User: The target is the anti-sigma factor antagonist from Clostridia.

Target sequence: MENLILDFTGDTLTAVLMGDMDHHGVASVRTQIDDAMFRLMPKTLCIELSGVEFMDSSGLGLILGRYQKAADLGIEVTLSNPSPRTERLIVMTGIDKMIKIKEKEV

Starting nanobody, numbered sequentially along the chain: EVQLQASGGGLVQAGGSLRLSCAASGSIDRIFYMAWYRQSPGKERELVAKSWNGNTYYADSVKGRFTISNDAAKNTVDLQMNSLKPEDTAVYYCNALVRLVGAPPGDLDNVWGQGTQVTVSS

Computed backbone of the complex, before any changes:
């Protein structure tokens, strides 16, 4: 569970990503989120990005893959609290046009 | 709600050691992770170390010198700082990611303690 904290409360599965979301960091995270979605069938998967220290194309692929898998299961996906750098990557790749980003207002 | 109280700062000579402590109180079952950040004058606040579920992450500038540890019995997260350098001089802040009471399940927030000054003299 090095790079992931899972919390299921109400109908929401929250996946707190931790540390580096690169090639090594995403492998176990992918499997754990998929298993949790299938087993729990939440209404919403919230991917919490506050704990992400680094993200590259592997991390972006993790997000997209979970979005596609969730869609197949009828599960809504949101992203929460990306750093400015992580948010820039999400916007540059167009992921923000597919997945809602929730941010804390001032 | 979760409240964080940091302590242990002070003045120390280069090469010395300090131990910072962060005590969490209130709705501590709502904490996802705890961390230490620091901020030097004129600079952006930066991550020092983070702790969750027995795992740790360290900034490159402190690896090998600082150790973050968790004491679940006391609800504290400590930062042991060894081999201190003048560059470590900063205000150190304890931080936690939490779900505030009354917040929807996926709605998480950062909670910050008051800062504690660490000054490393040459």

Reply: All structures and binding effects here are computed rather than measured, and would need to be confirmed by experiment.

User: The first step is Y33R, in the binder's CDR1. What happens?

Reply: It ranks far worse than the starting design, which remains the parent sequence. Y33 rests against the target's V16, M18 and G51 and hydrogen bonds to the backbone of S50. With arginine, the model cannot place the binder reliably. A flexible, charged side chain is probably a poor substitute for a ring on this largely nonpolar patch.

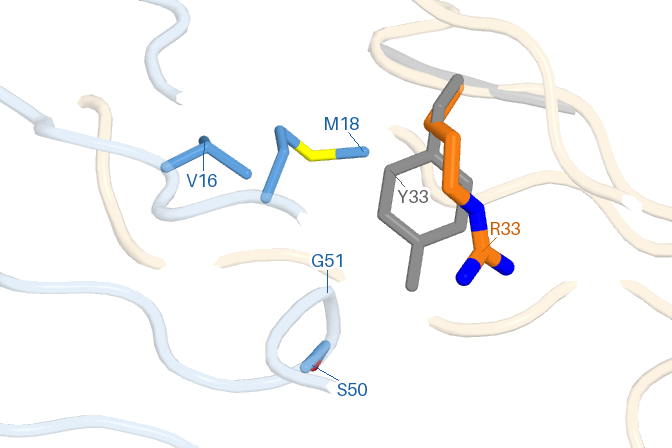
Y33R near the target's V16, M18, S50 and G51, with the old side chain gray, the new one orange and target residues blue. The close-ups each come from a single predicted structure, whose polar contacts are dashed; the text goes by what most predictions agree on, which may be fewer bonds.

User: What about P105G, in CDR3?

Reply: This mutation is predicted to be severely damaging. P105 lies against the target's strand residues T9 and T12, and the glycine variant has no dependable pose. Proline offers a small nonpolar surface and restricts the backbone, so glycine may both remove the packing and loosen the loop.

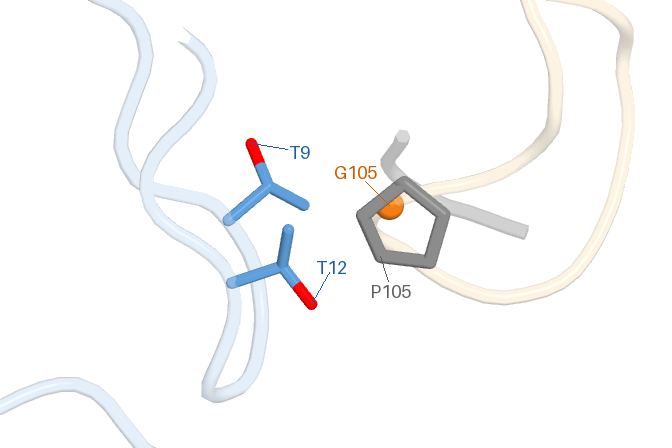
P105G beside the target's T9 and T12.

User: How does K50Q, in CDR2, compare?

Reply: It ranks much worse. The binder's K50 touches the target's M18 and forms a salt bridge with its E53. Glutamine is shorter and neutral, and no convincing complex emerges. Lysine's charge or reach may matter, though this mutation cannot separate the two.

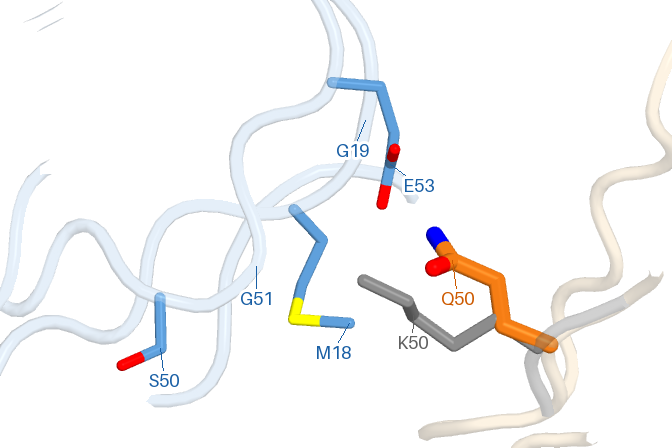
K50Q with the target's M18, G19, S50, G51 and E53.

User: And Y33G?

Reply: The prediction is that it is highly damaging, and the binding mode becomes uncertain. Glycine leaves no side chain to cover the target's V16, M18 and G51 or to reach the S50 backbone. Together with the arginine result, this suggests that the patch needs a broad nonpolar surface against it.

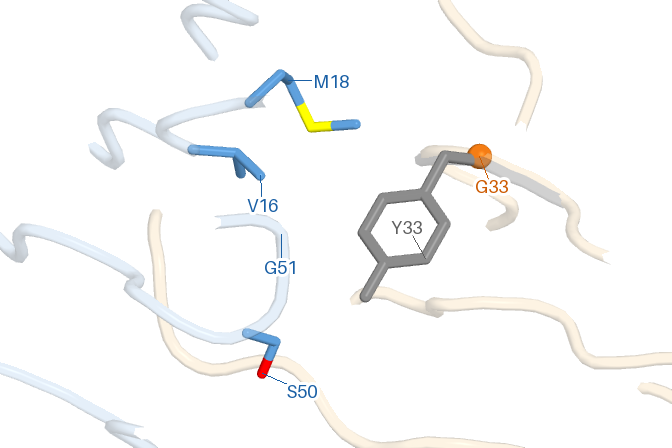
Y33G facing the target's V16, M18, S50 and G51.

User: What does Y33F do?

Reply: It is predicted to be strongly advantageous, and this variant becomes the parent sequence. Phenylalanine keeps the ring against the target's V16, M18 and G51, giving up only the hydroxyl and its bond to the S50 backbone.

Contacts also shift elsewhere. The binder's R30 gains a salt bridge with the target's D7, and its framework Y37 now packs against and hydrogen bonds to the target's E53. Meanwhile, the binder's W52 loses its hydrogen bond to the E2 backbone, and its Y57 lets go of G19 and D20. The gain may reflect this resettling more than anything at the ring itself.

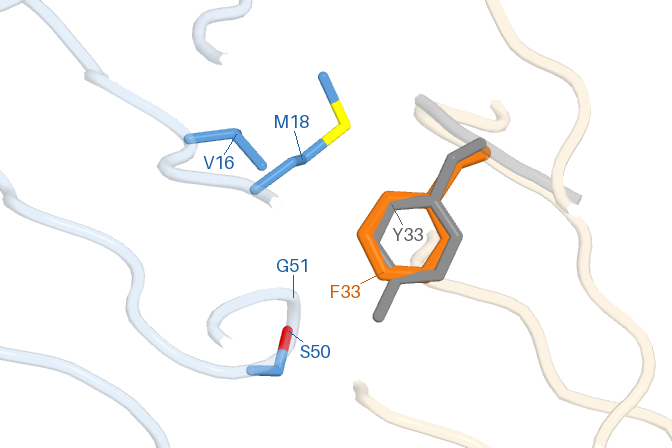
Y33F among the target's V16, M18, S50 and G51.

User: How does L108D, in CDR3, fare?

Reply: It ranks far below the new parent sequence. L108 packs against the target's E48, while its backbone hydrogen bonds to the target's N81. Aspartate would shrink the nonpolar surface and bring a negative charge close to a glutamate, which may be why the model finds no trustworthy pose.

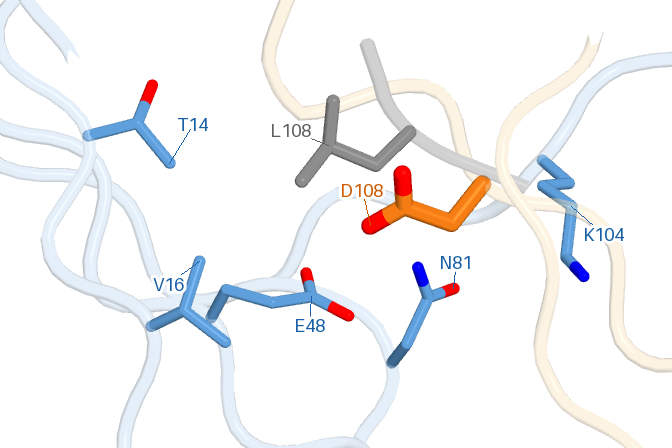
L108D with the target's T14, V16, E48, N81 and K104.

User: What is the effect of L97S, also in CDR3?

Reply: It is predicted to be very damaging. In the parent sequence, L97 sits against the target's V16 and E48, both on strands. Serine is small and polar and would probably leave a gap there. The variant cannot be positioned with confidence.

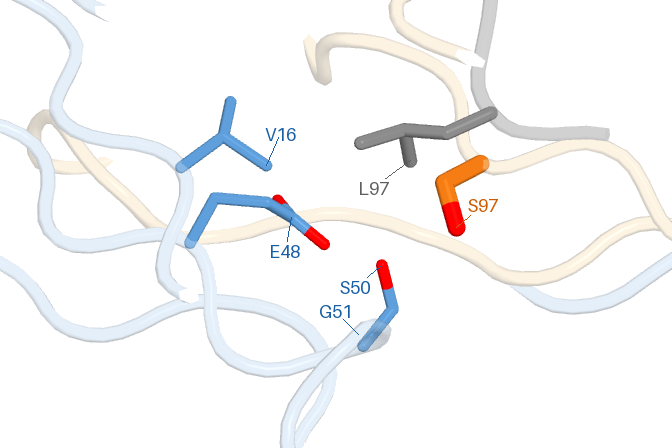
L97S near the target's V16, E48, S50 and G51.

User: What if the mutation is L108K?

Reply: That ranks far worse, with no reliable arrangement of the two proteins. Lysine could in principle pair with the target's E48, which leucine packs against, yet it fares badly just as aspartate does. Since both charges are disfavored, leucine's branched, nonpolar shape is the likelier requirement, perhaps also helping to hold its backbone against the target's N81.

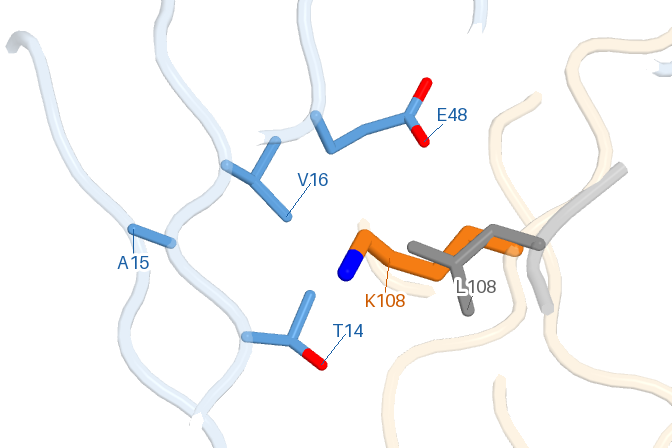
L108K beside the target's T14, A15, V16 and E48.

User: How about K50S?

Reply: Here the prediction is heavily damaging, and the pose is unresolved. In the current parent sequence, the binder's K50 only grazes the target's M18, G51 and E53, so its direct contacts do not explain the size of the loss. Taken with K50Q, this may mean that lysine supports neighboring binder residues or supplies a useful charge near the target's E53, even without a steady salt bridge.

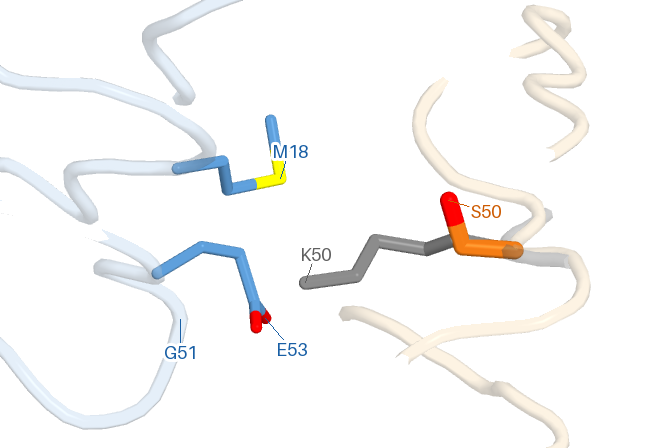
K50S with the target's M18, G51 and E53.

User: What comes of N110I, in CDR3?

Reply: It ranks about level with the parent sequence, which is kept. N110 lies against the target's S50, and isoleucine holds that contact while also reaching N81.

Elsewhere, the binder's F33 trades the target's V16 for S50, its K50 settles against M18, and its W52 regains the hydrogen bond to the E2 backbone. The binder's Y37 stops packing against the target's E53, and its E44 loses a salt bridge with R85. These gains and losses appear to cancel.

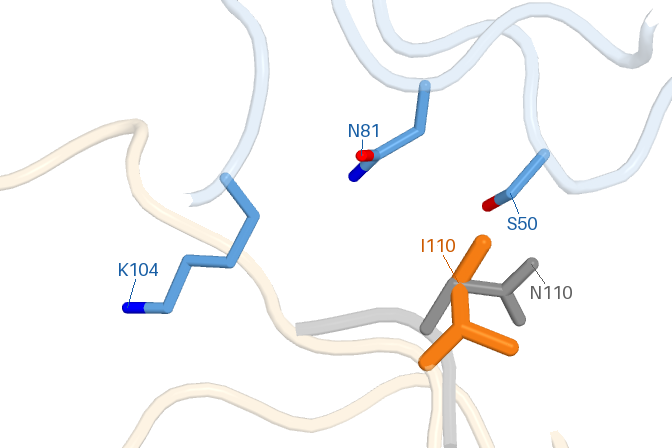
N110I near the target's S50, N81 and K104.

User: And G106D, in the same loop?

Reply: It is predicted to be severely damaging, leaving no credible pose. G106 brushes the target's T12, T14, C46, S80 and K102. Although these contacts are faint, they suggest that the loop passes close to the surface, with little room for a side chain. The loop may also need a backbone shape that glycine adopts most easily.

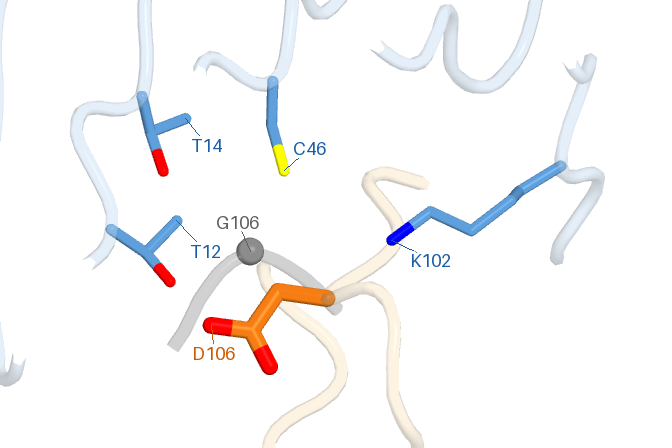
G106D facing the target's T12, T14, C46 and K102.

User: Where does D109N, also in CDR3, land?

Reply: It ranks better and is carried forward, so the parent sequence now holds Y33F and D109N. D109 packs against the target's K104 and forms a salt bridge with it, whereas asparagine makes only glancing contact. The contacts therefore do not explain the improvement. One possibility is that removing a negative charge helps near the target's acidic E48 and E105, while an exposed salt bridge, competing with water, is worth little.

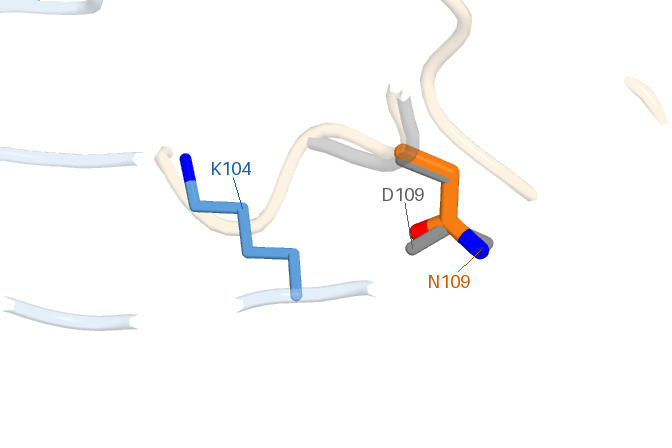
D109N beside the target's K104.

User: What happens with F33Y, which puts the tyrosine back?

Reply: It is predicted to be tolerated, with essentially no change, and F33 stays. Both rings cover the target's V16, M18 and G51, and the hydroxyl now bonds to the backbone of G51, where originally it reached S50. The earlier advantage of phenylalanine thus seems to depend on the surrounding sequence or pose. What holds across the variants at this position is a preference for an aromatic ring.

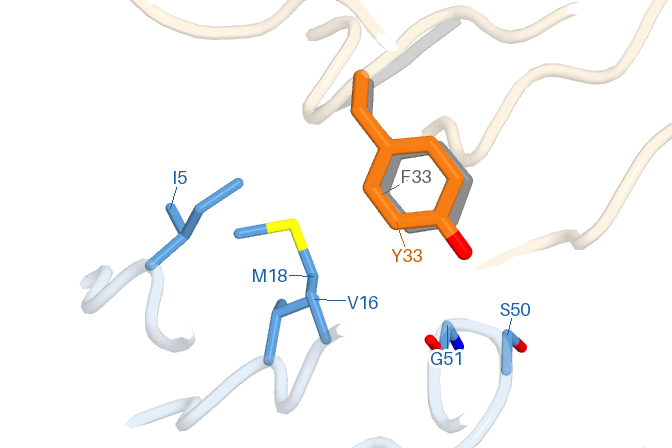
F33Y among the target's I5, V16, M18, S50 and G51.

User: What about N53D, in the binder's CDR2?

Reply: The ranking is about the same, so the parent sequence is unchanged. Asparagine and aspartate both just skim the target's I5. They are similar in size, and the new charge probably stays in water at the edge of the interface.

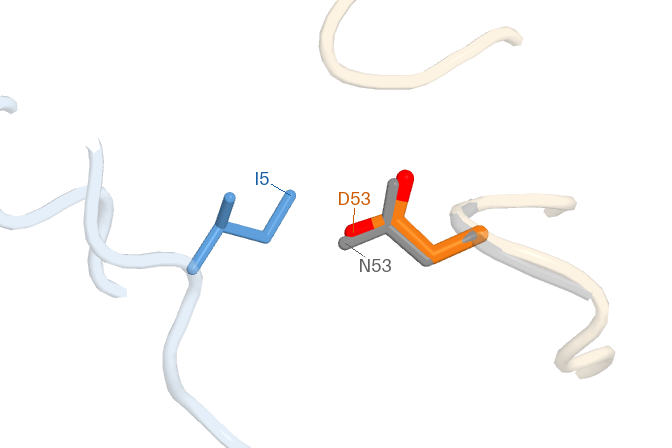
N53D next to the target's I5.

User: How does D107W, in CDR3, turn out?

Reply: It is predicted to be tolerated but brings no clear gain, and it is not adopted. D107 forms a salt bridge with the target's K102. Tryptophan packs against that lysine instead, and the backbone of the binder's G106 gains a hydrogen bond to it. Lysine has both a charged tip and a nonpolar stem, which may let it partner either side chain about equally well.

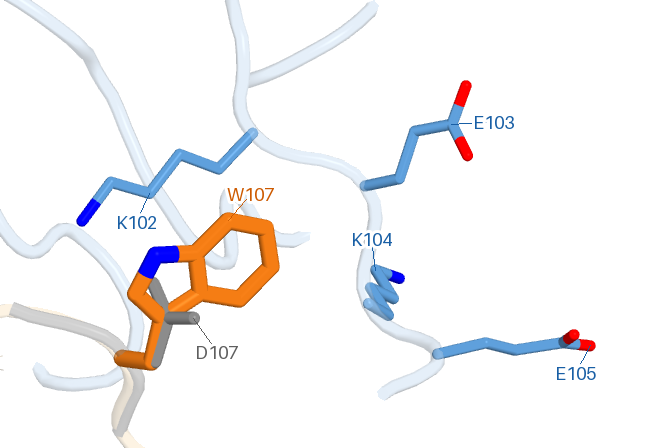
D107W with the target's K102, E103, K104 and E105.

User: And N109H?

Reply: It ranks alongside the parent sequence, which keeps N109. Histidine rests against the target's K104, which asparagine hardly reaches, but the extra contact brings no predicted benefit. Both side chains are polar and mostly uncharged, consistent with the idea that shedding aspartate's charge matters more here than touching the lysine.

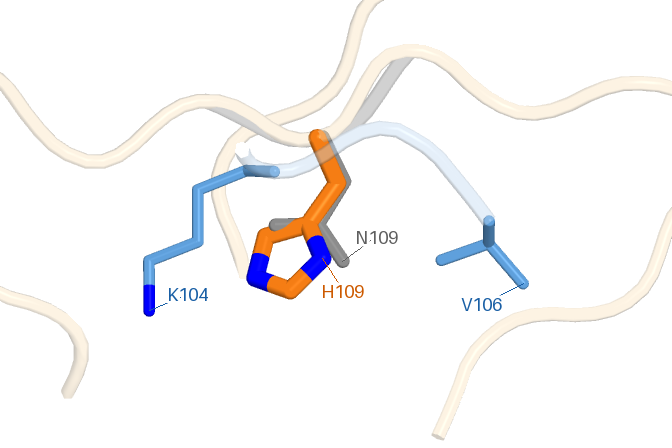
N109H near the target's K104 and V106.

User: What does N55A, in CDR2, change?

Reply: Very little: it is predicted to be neutral and is not carried forward. N55 has no lasting contact with the target, and alanine only brushes the target's E2. This position appears to be peripheral, so trimming it costs little and adds little.

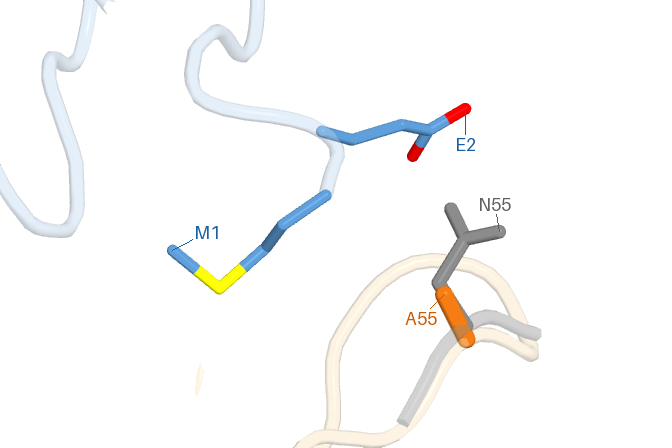
N55A beside the target's M1 and E2.

User: How does L97K compare?

Reply: It ranks much worse, and the model cannot settle on a complex. Leucine packs against the target's V16 and E48. Lysine might seem a match for the glutamate, but it would also bring a charge next to the valine. With serine disfavored too, the position seems to need nonpolar bulk.

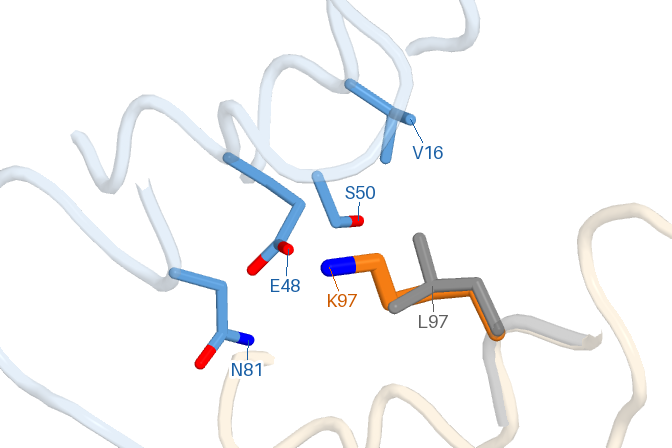
L97K with the target's V16, E48, S50 and N81.

User: What is the outcome of N110D?

Reply: The mutation is predicted to be strongly damaging, with no well-defined pose. N110 lies against the target's S50, and aspartate has nearly the same shape. Since isoleucine is tolerated, the likely problem is the negative charge, which may be hard to shield from water here or be repelled by nearby acidic residues of the target.

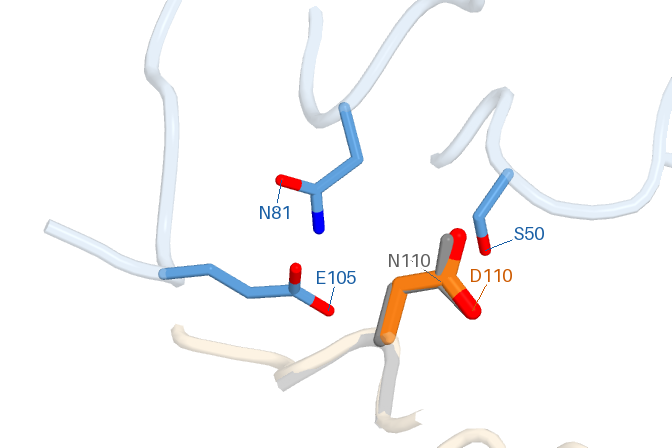
N110D near the target's S50, N81 and E105.

User: Which design is best overall, and what does this target want from a binder?

Reply: The best design carries Y33F and D109N. It ranks far better than the start and has a confidently predicted interface.

Final sequence: EVQLQASGGGLVQAGGSLRLSCAASGSIDRIFFMAWYRQSPGKERELVAKSWNGNTYYADSVKGRFTISNDAAKNTVDLQMNSLKPEDTAVYYCNALVRLVGAPPGDLNNVWGQGTQVTVSS

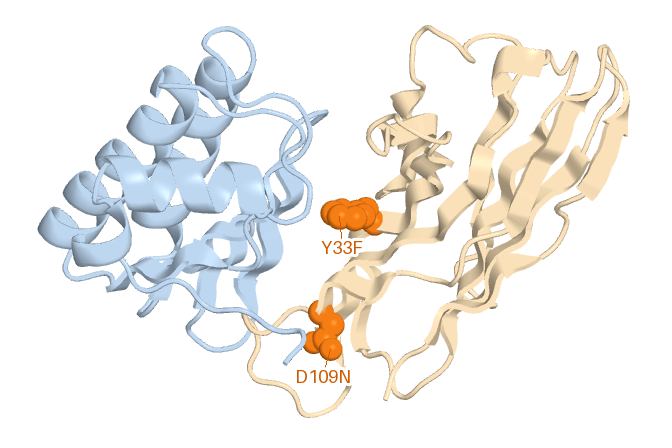
The whole final complex, with the target pale blue, the binder pale orange and the side chains that differ from the start as orange spheres.

The predictions favor aromatic and nonpolar side chains over the target's I5, V16 and M18. The binder's position 33 needs a ring, with phenylalanine and tyrosine about equal once N109 is present. The binder's F32 and W52 cover more of this surface, although neither is mutated here. Leucine is favored at binder positions 97 and 108, even beside the target's charged E48. In CDR3, P105 against the target's T9 and T12 and the neighboring G106 are best retained, as is K50 in CDR2, despite its faint contacts.

Polar contacts complete the modelled interface: the binder's R30 and R99 pair with the target's D7, its Y37 bonds to E53, and its L108 backbone bonds to N81. Binder position 107 accepts aspartate or tryptophan against the target's K102, and positions 53 and 55 tolerate the mutations tried. Uncharged side chains are favored at 109 and 110.

The changes to avoid, according to the predictions, are shrinking or charging the binder's residues 33, 97 and 108, replacing K50 with a shorter neutral residue, loosening the loop at 105, and placing aspartate at 106 or 110.